Designing a nanobody against an Adhaeribacter acetyltransferase

The target, an acetyltransferase from Adhaeribacter: MKDIAIFGAGGLGREILLLLRQLNEVSHTWNILGFFDEIPFSGQLNGLPYLGSLTELNAYPEELHLVIGIGNCQAKSNVFSRITNPNIKYPVLVHPSVQLRNYQYYEIGEGTVIGERVVITTNVKIGSHVQVSPACTLAHDVAVDDFCSLMYSVNLAGNVKLHDHVYLGTNSTVIQLLEVGSGTIIGAGAVVTRSLPANCTAVGVPAKIIKAHEIPA

The starting nanobody, numbered sequentially like the target: QVQLVESGGGLVQAGGSLRLSCAASGSISGLRQTGWYRQAPGKQRELVAVIFPRGGTYYADSVEGRSTISSDNAKNTVYLQLSSLKPEDTAVYYCNAFFRDRDRPGEYIDYWGQGTQVTVSS

Computed backbone of the complex, before any changes:
């Protein structure tokens, strides 16, 4: 068995715990140690202890598999950047219901989580530390860059490109051949009908930009 | 590091056209998008248009239908064609290129040109 922990004790972290338990029912692979988080808790959370903050994680003396259960793309990337421990490994987790076969020509980067009933068709490329929540559909030639978060029931049509750190809210759709720029947030239920620039928030049907984000210096 | 040099600005009559150029020198590895911004006197800088390396484009509402952003990858140059120019288009036009910071993946690196003045007379 391999030791694994979750960084992030919020809702997504507990959904990852659910996924790990479901994976263990198929093949007894993971020794689930508990949660790391910047915010401590006492006792148990869904049967598991608090293991410490980044300080304890960075000092962990043995090989440890880690999944970052943080839905906010920037926050996940910031946590990742602060992990300096060379003992940490970032596995890919794929729910048993997801069909992945060699004849699909897919690529999936480290630390990515693929949830229940996700449909991946052909020639799909998914980067590292991507959250693909349950019931998403990724059509042919979709490319999803690092640190994206796709919430429940997101649908990406053919040849869609999500640049890094894109957040897609539950039940949102991106039509074919479009690009969504780095750091952009798509509101729940939105339908993206035009490519969108980096660092904005777009909502509605059709999606319209309602906010441009400030870009750090 | 990357340097951006704009050209093609000038004085033009309302209804006229201009093509702005943004030439990049240096490594374009990690480029996420190239965009044009503009800033009129006393106003905040605003986004005009964006082009992605794969060819996707975005246009602000104020210029949609009368602008085209394009690229010539052999020359590392991005163009903004503006037509049906209005006095309201008078501004300094800036080229911007966004890169992912290799050492800090949660951060971008922005490069800006010095700007090129566009003046539209009535």
């Amino acid at each position: 068995m391999k030791d694994i922990a979750i960084f992030g004790a919020g809702g997504l972290g507990r959904e990852i715990l659910l996924l790990l338990r479901q994976l263990n029912e198929v093949s007894h692979t993971w020794n689930i140690l508990g949660f790391f988080d910047e915010i401590p808790f006492s006792g148990q959370l869904n049967g598991l202890p608090y293991l410490g903050s980044l300080t304890e994680l960075n000092a962990y003396p043995e090989e440890l598999h880690l999944v970052i259960g943080i839905g906010n793309c920037q926050a996940k990337s910031n946590v990742f950047s602060r992990i300096t421990n060379p003992n940490i490994k970032y596995p890919v987790l794929v729910h048993p219901s997801v069909q992945l076969r060699n004849y699909q020509y897919y690529e999936i980067g480290e630390g990515t989580v693929i949830g229940e009933r996700v449909v991946i068709t052909t020639n799909v490329k998914i980067g590292s530390h991507v959250q693909v929540s349950p019931a998403c559909t990724l059509a042919h030639d979709v490319a999803v860059d690092d640190f994206c978060s796709l919430m429940y029931s997101v649908n990406l049509a053919g040849n869609v490109k999500l640049h890094d750190h894109v957040y897609l809210g539950t039940n949102s759709t991106v039509i074919q051949l479009l690009e969504v720029g780095s750091g952009t947030i798509i509101g729940a239920g939105a339908v993206v009908t035009r490519s969108l620039p980096a660092n904005c928030t777009a909502v509605g049907v059709p999606a319209k930009i309602i906010k441009a984000h400030e870009i750090p210096a | 590091q990357v340097q951006l040099v704009e050209s093609g600005g000038g004085l033009v009559q309302a209804g006229g056209s201009l093509r702005l150029s943004c030439a990049a020198s240096g490594s374009i590895s990690g480029l996420r998008q190239t965009g044009w911004y503009r800033q009129a006197p006393g106003k905040q800088r605003e986004l005009v248009a964006v082009i992605f390396p794969r060819g996707g484009t975005y246009y602000a509402d104020s210029v949609e239908g009368r602008s085209t952003i394009s690229s010539d990858n052999a020359k590392n140059t991005v163009y903004l064609q503006l037509s049906s120019l209005k006095p309201e288009d008078t501004a300094v036009y800036y080229c911007n290129a966004f890169f992912r910071d290799r050492d800090r993946p949660g951060e971008y690196i922005d490069y800006w040109g010095q700007g090129t003045q566009v003046t539209v007379s009535s």

Binding was never measured; every structure and outcome here came from a predictive model.

The first design changed the nanobody's Arg32 to Tyr, Phe52 to Lys, Gly56 to Ser and Glu107 to Gln, and it ranked far lower than the start. In CDR1, Arg32 had formed a salt bridge with the target's Asp164. In CDR2, Phe52 had rested against the target's His163, Glu179 and Gly181. The variant could not be placed reliably, leaving its own contacts unknown.

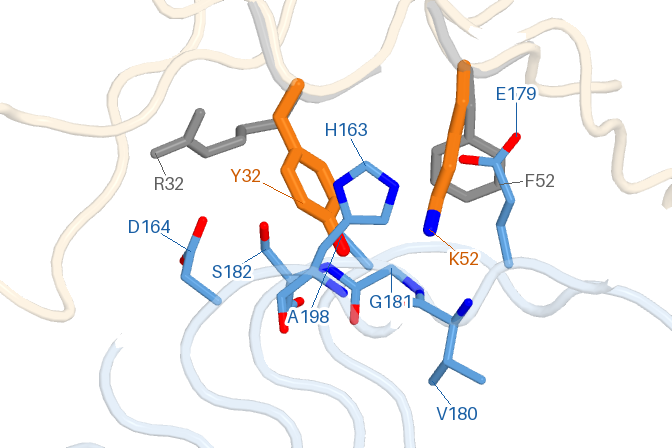
Phe52 to Lys and Arg32 to Tyr, overlaid on the earlier pose near His163, Asp164 and Glu179, with old side chains gray, new ones orange and target residues blue. Each close-up shows one of several predicted models, with close polar atoms joined by dashes; the text counts only contacts that most of the models share.

Next came Phe52 to Trp, Arg54 to Phe, Gly106 to Gln and Tyr108 to Trp, which scored far below the start. Again no dependable pose emerged. Gly106, in CDR3, had hydrogen-bonded through its backbone to the target's Gln74, and added bulk there or in CDR2 may have fitted poorly.

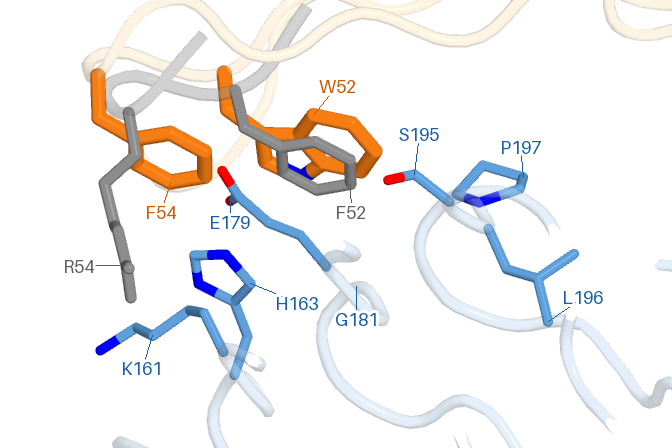
Phe52 to Trp and Arg54 to Phe, near the target's Lys161, His163 and Glu179.

With Gly55 to Pro and Gly56 to Lys, the nanobody was predicted to bind much more weakly. Lys56 reached the target's Leu177, but the backbone hydrogen bond from position 56 to the target's Glu179 disappeared, as did the salt bridge from Arg100 to Asp164. Glycine permits backbone shapes that other residues resist, and this loop may have needed them.

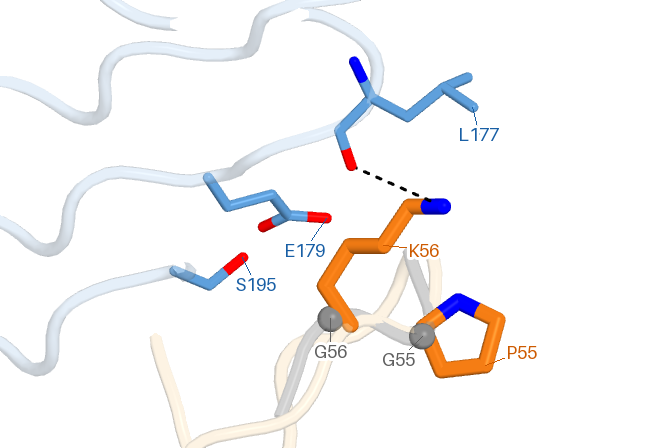
Gly56 to Lys and Gly55 to Pro, beside the target's Leu177 and Glu179.

Arg32 to Lys with Arg54 to Gly ranked lower than the start. Lysine kept the salt bridge to Asp164, though with less packing. Glycine removed a positive charge near the target's Lys161, but also gave up arginine's packing against Lys161 and Glu179, which perhaps mattered more in this setting.

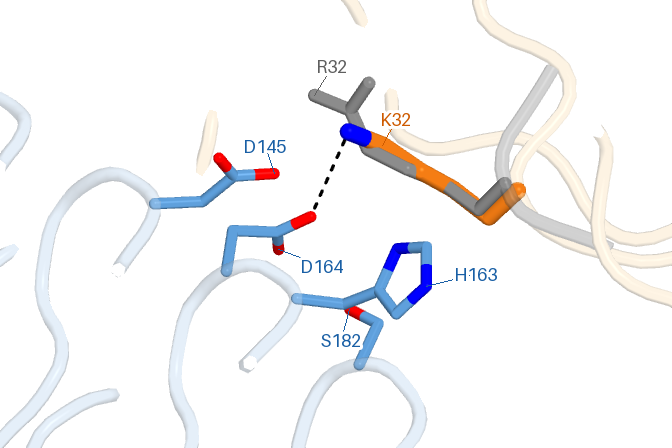
Arg32 to Lys, with the target's Asp145, His163 and Asp164.

Changing Arg100 to Lys and Tyr108 to Ile, both in CDR3, scored below the start. Arg100 had paired with Asp164 and leaned on the target's His165, whereas lysine paired with the target's Asp146. Ile108 only grazed the surface, and Gly106 lost its bond to Gln74.

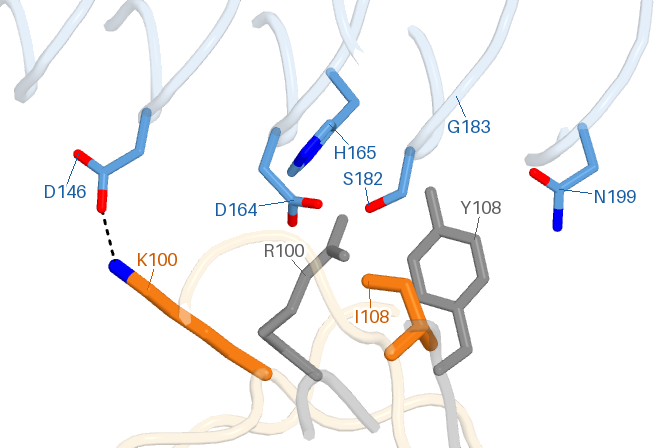
Arg100 to Lys and Tyr108 to Ile, near the target's Asp146, Asp164 and Ser182.

Tyr58 to Asn and Gly106 to Tyr gave a design that ranked much lower. In CDR2, Tyr58 had covered the target's Pro197 and Ile209. Asparagine bonded to the backbone of the target's Ser195 but no longer reached Ile209, while Tyr106 traded the Gln74 bond for packing on His165. Either exchange could have been costly.

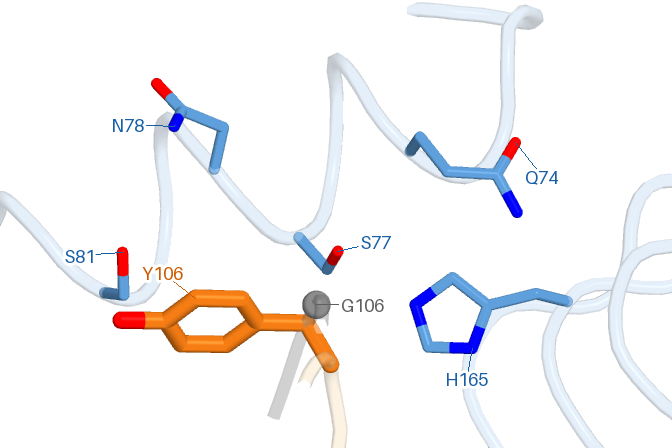
Gly106 to Tyr, near the target's Gln74 and His165.

The combination of Phe52 to Asn, Gly55 to Glu, Tyr58 to Arg and Tyr59 to Trp scored far below the start. Its placement was uncertain. It replaced two packing rings with polar groups and put an acid near the target's Glu179, all plausible liabilities.

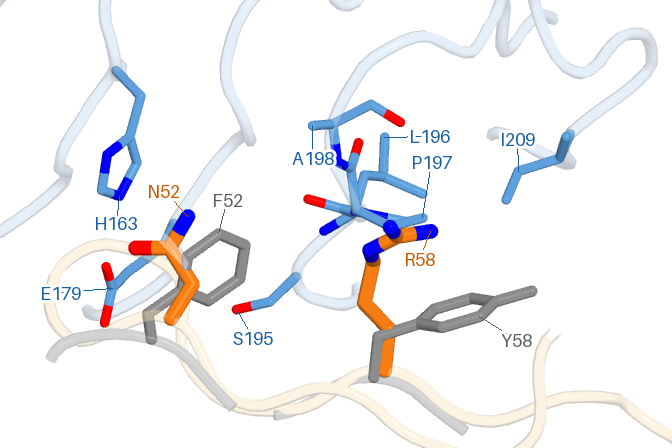
Tyr58 to Arg and Phe52 to Asn, overlaid on the earlier pose near the target's Glu179, Pro197 and Ile209.

Phe52 to Thr with Tyr58 to Trp was predicted to bind far more weakly. Tryptophan kept Pro197 and Ile209 covered and added the target's Leu196. Threonine, however, made no lasting contact, and Gly56 lost its bond to Glu179, suggesting that the trouble lay at position 52.

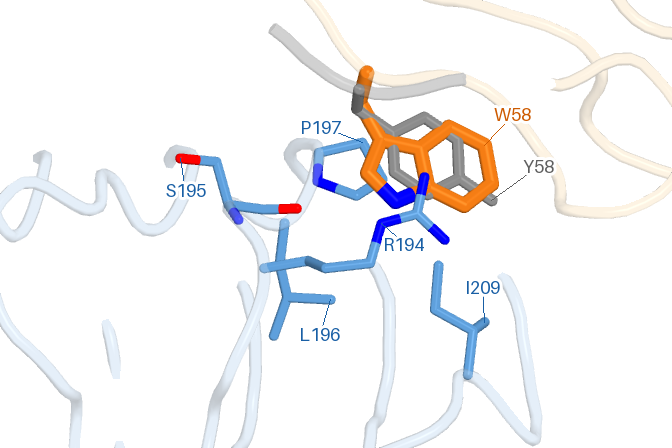
Tyr58 to Trp, against the target's Leu196, Pro197 and Ile209.

A design carrying Arg32 to His, Phe52 to His, Tyr59 to Arg and Tyr108 to Trp ranked far lower. Both histidines found hydrogen bonds, but the nanobody shifted. Position 32 lost its salt bridge, and position 59 lost its backbone bond to the target's Arg194. The new polar contacts apparently did not compensate.

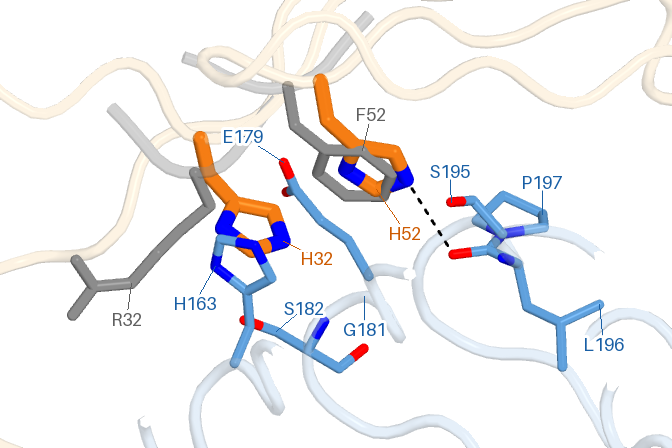
Phe52 to His and Arg32 to His, near the target's His163, Glu179 and Ser182.

Arg32 to Tyr, Thr57 to Ser, Tyr58 to Phe and Arg100 to Leu together scored far below the start. No trustworthy pose was found. Both arginines that had paired with Asp164 were now neutral, which may have left that acid without a partner.

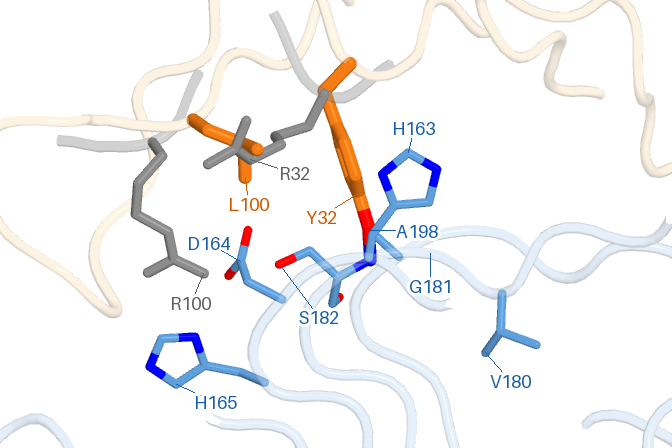
Arg32 to Tyr and Arg100 to Leu, around the target's Asp164 and His165.

For Tyr58 to Gln with Tyr108 to Phe, predicted binding was much weaker. This variant also lacked a reliable placement. Tyr108 had only brushed the target's Asn199, so losing the ring over Pro197 and Ile209 seemed the likelier cause.

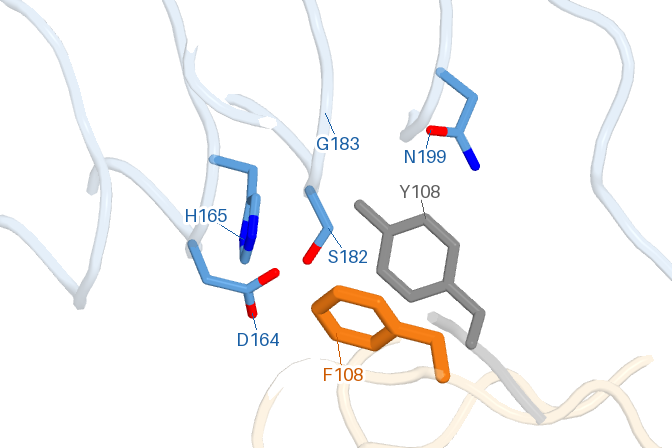
Tyr108 to Phe, overlaid on the earlier pose near the target's Ser182 and Asn199.

Arg32 to Lys with Asp110 to Ser ranked higher than the start. Lys32 now formed salt bridges with the target's Asp145 as well as Asp164. In CDR3, Asp110 had lain against the target's Ile215, and serine removed a charge from that nonpolar neighborhood. Since Lys32 had also appeared in a lower-ranked design, it did not guarantee a gain. Both mutations were carried forward as the running best.

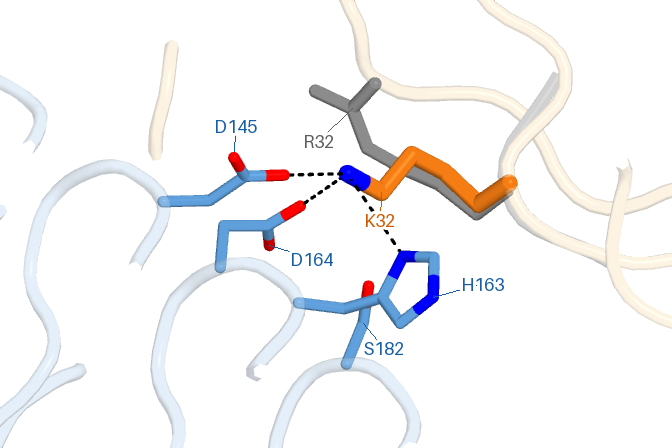
Arg32 to Lys, with the target's Asp145 and Asp164.

On that background, Tyr58 to Asn and Phe98 to Tyr scored far below the running best. Tyr98, in CDR3, gained a hydrogen bond to Asn199, but Asn58 again fell short of Ile209. That repeated loss suggested a need for a broad side chain at position 58.

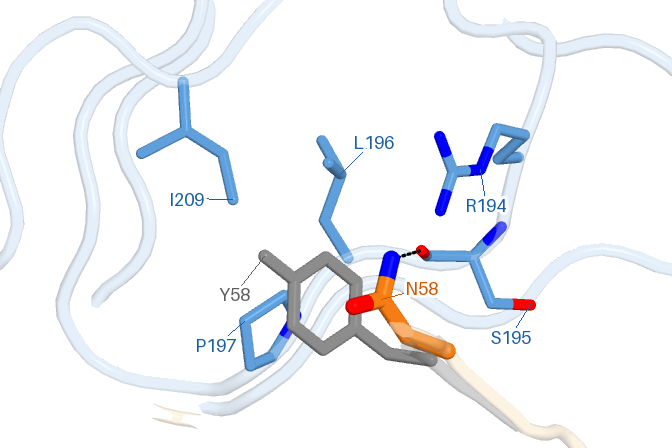
Tyr58 to Asn, near the target's Ser195, Pro197 and Ile209.

Arg54 to Asn, Tyr58 to Ser, Tyr108 to Asp and Ser110 to Pro ranked much lower than the running best. The model could not settle on a pose. Small polar residues had replaced the tyrosines that packed on Pro197 and on the target's Ser182, though no single mutation could be blamed.

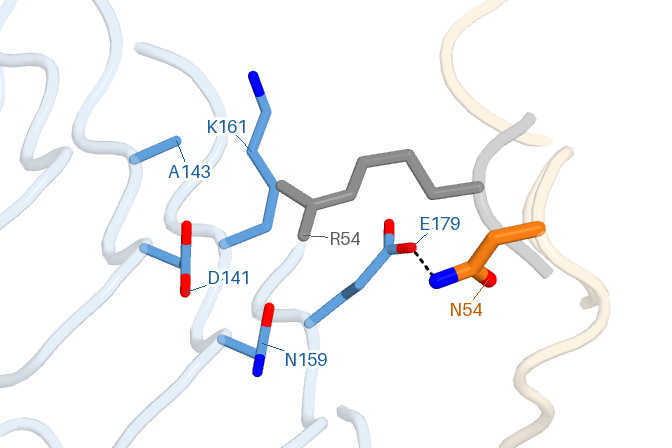
Arg54 to Asn, near the target's Lys161 and Glu179.

Phe52 to Leu with Arg100 to Lys was predicted to bind more tightly than the running best. Leucine kept only the packing on Glu179, and Lys100 had no persistent partner, so the mutated residues' contacts did not explain the gain. Nearby, the nanobody's Gln33 and Val50 settled against Pro197, perhaps because leucine allowed a closer approach. Both mutations joined the running best.

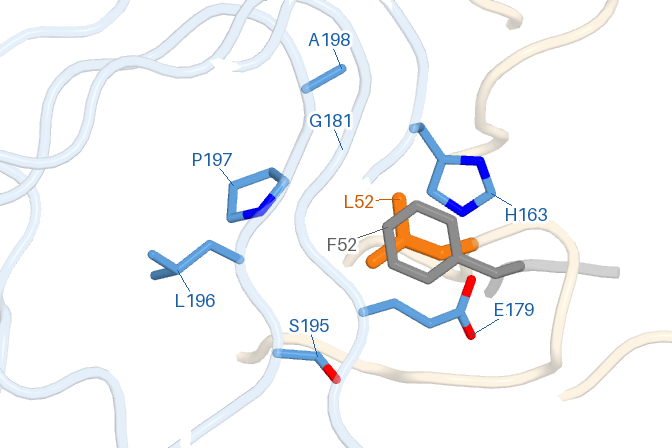
Phe52 to Leu, near the target's His163, Glu179 and Pro197.

Then Arg54 to Gly, Tyr58 to Trp, Asp103 to Arg and Tyr108 to Ile scored above the running best. Gly54 kept a backbone bond to Glu179 without placing a like charge beside Lys161, and Trp58 extended the ring's coverage to Ser195. Ile108 gave up a hydrogen bond to Asp164 but packed on Ser182 and Asn199, while Arg103 made no stable contact. Gly54, Trp58 and Ile108 had each appeared in lower-ranked designs, so context probably mattered. All four mutations were kept.

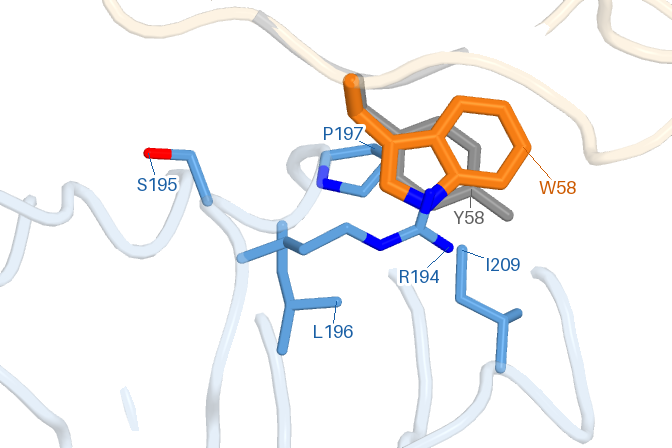
Tyr58 to Trp, over the target's Ser195, Leu196, Pro197 and Ile209.

Lys32 to Leu, Pro53 to Thr, Arg104 to Phe and Gly106 to Leu ranked far lower than the running best. The salt bridge to Asp164 vanished, Thr53 loosened from His163, and Phe104 left the target's Pro216. Leu106 reached the target's Phe80 and Phe147 but lost the Gln74 bond, and that hydrophobic packing seemingly could not offset the losses.

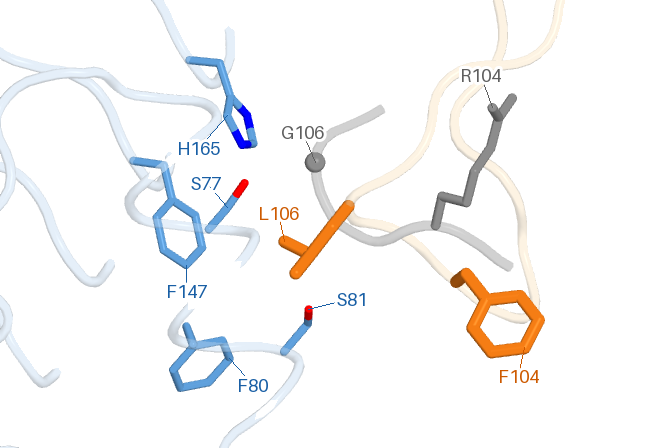
Gly106 to Leu and Arg104 to Phe, with the earlier nanobody overlaid on the new pose near the target's Phe80 and Phe147.

The best design overall was the one that introduced Gly54, Trp58, Arg103 and Ile108 on top of Lys32, Leu52, Lys100 and Ser110. It ranked far higher than the start, with a confidently predicted interface.

Its sequence: QVQLVESGGGLVQAGGSLRLSCAASGSISGLKQTGWYRQAPGKQRELVAVILPGGGTWYADSVEGRSTISSDNAKNTVYLQLSSLKPEDTAVYYCNAFFKDRRRPGEIISYWGQGTQVTVSS

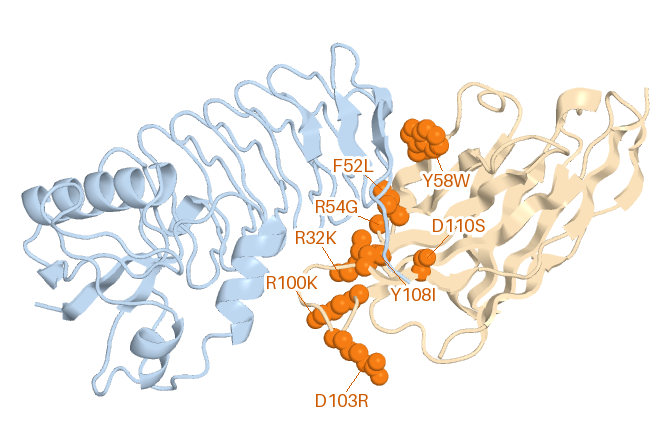
The whole final complex, with the target pale blue, the nanobody pale orange and side chains that differ from the start as orange spheres.

So what did this target want? Because mutations always came in groups, the lessons remained inferences. The predictions favored a positive residue at nanobody position 32 facing the target's Asp164, and a medium-sized hydrophobic one, leucine or phenylalanine, at 52 against Glu179 and Gly181. They favored tryptophan or tyrosine at 58 over Pro197 and Ile209, with Gln33, Leu47 and Val50 also surrounding that proline. Glycines at 54 to 56 offered their backbone to Glu179, Gly106 did the same for Gln74, and the framework's Glu64 paired with Arg194. In CDR3, Phe98, Ile108 and an uncharged Ser110 packed along the target's Ser182, Asn199 and Ile215.

The predictions disfavored designs that removed the charge at 32, put polar residues at 52, took the ring away from 58, or added side chains at 55, 56 or 106. A new hydrogen bond did not rescue designs that had given up those features.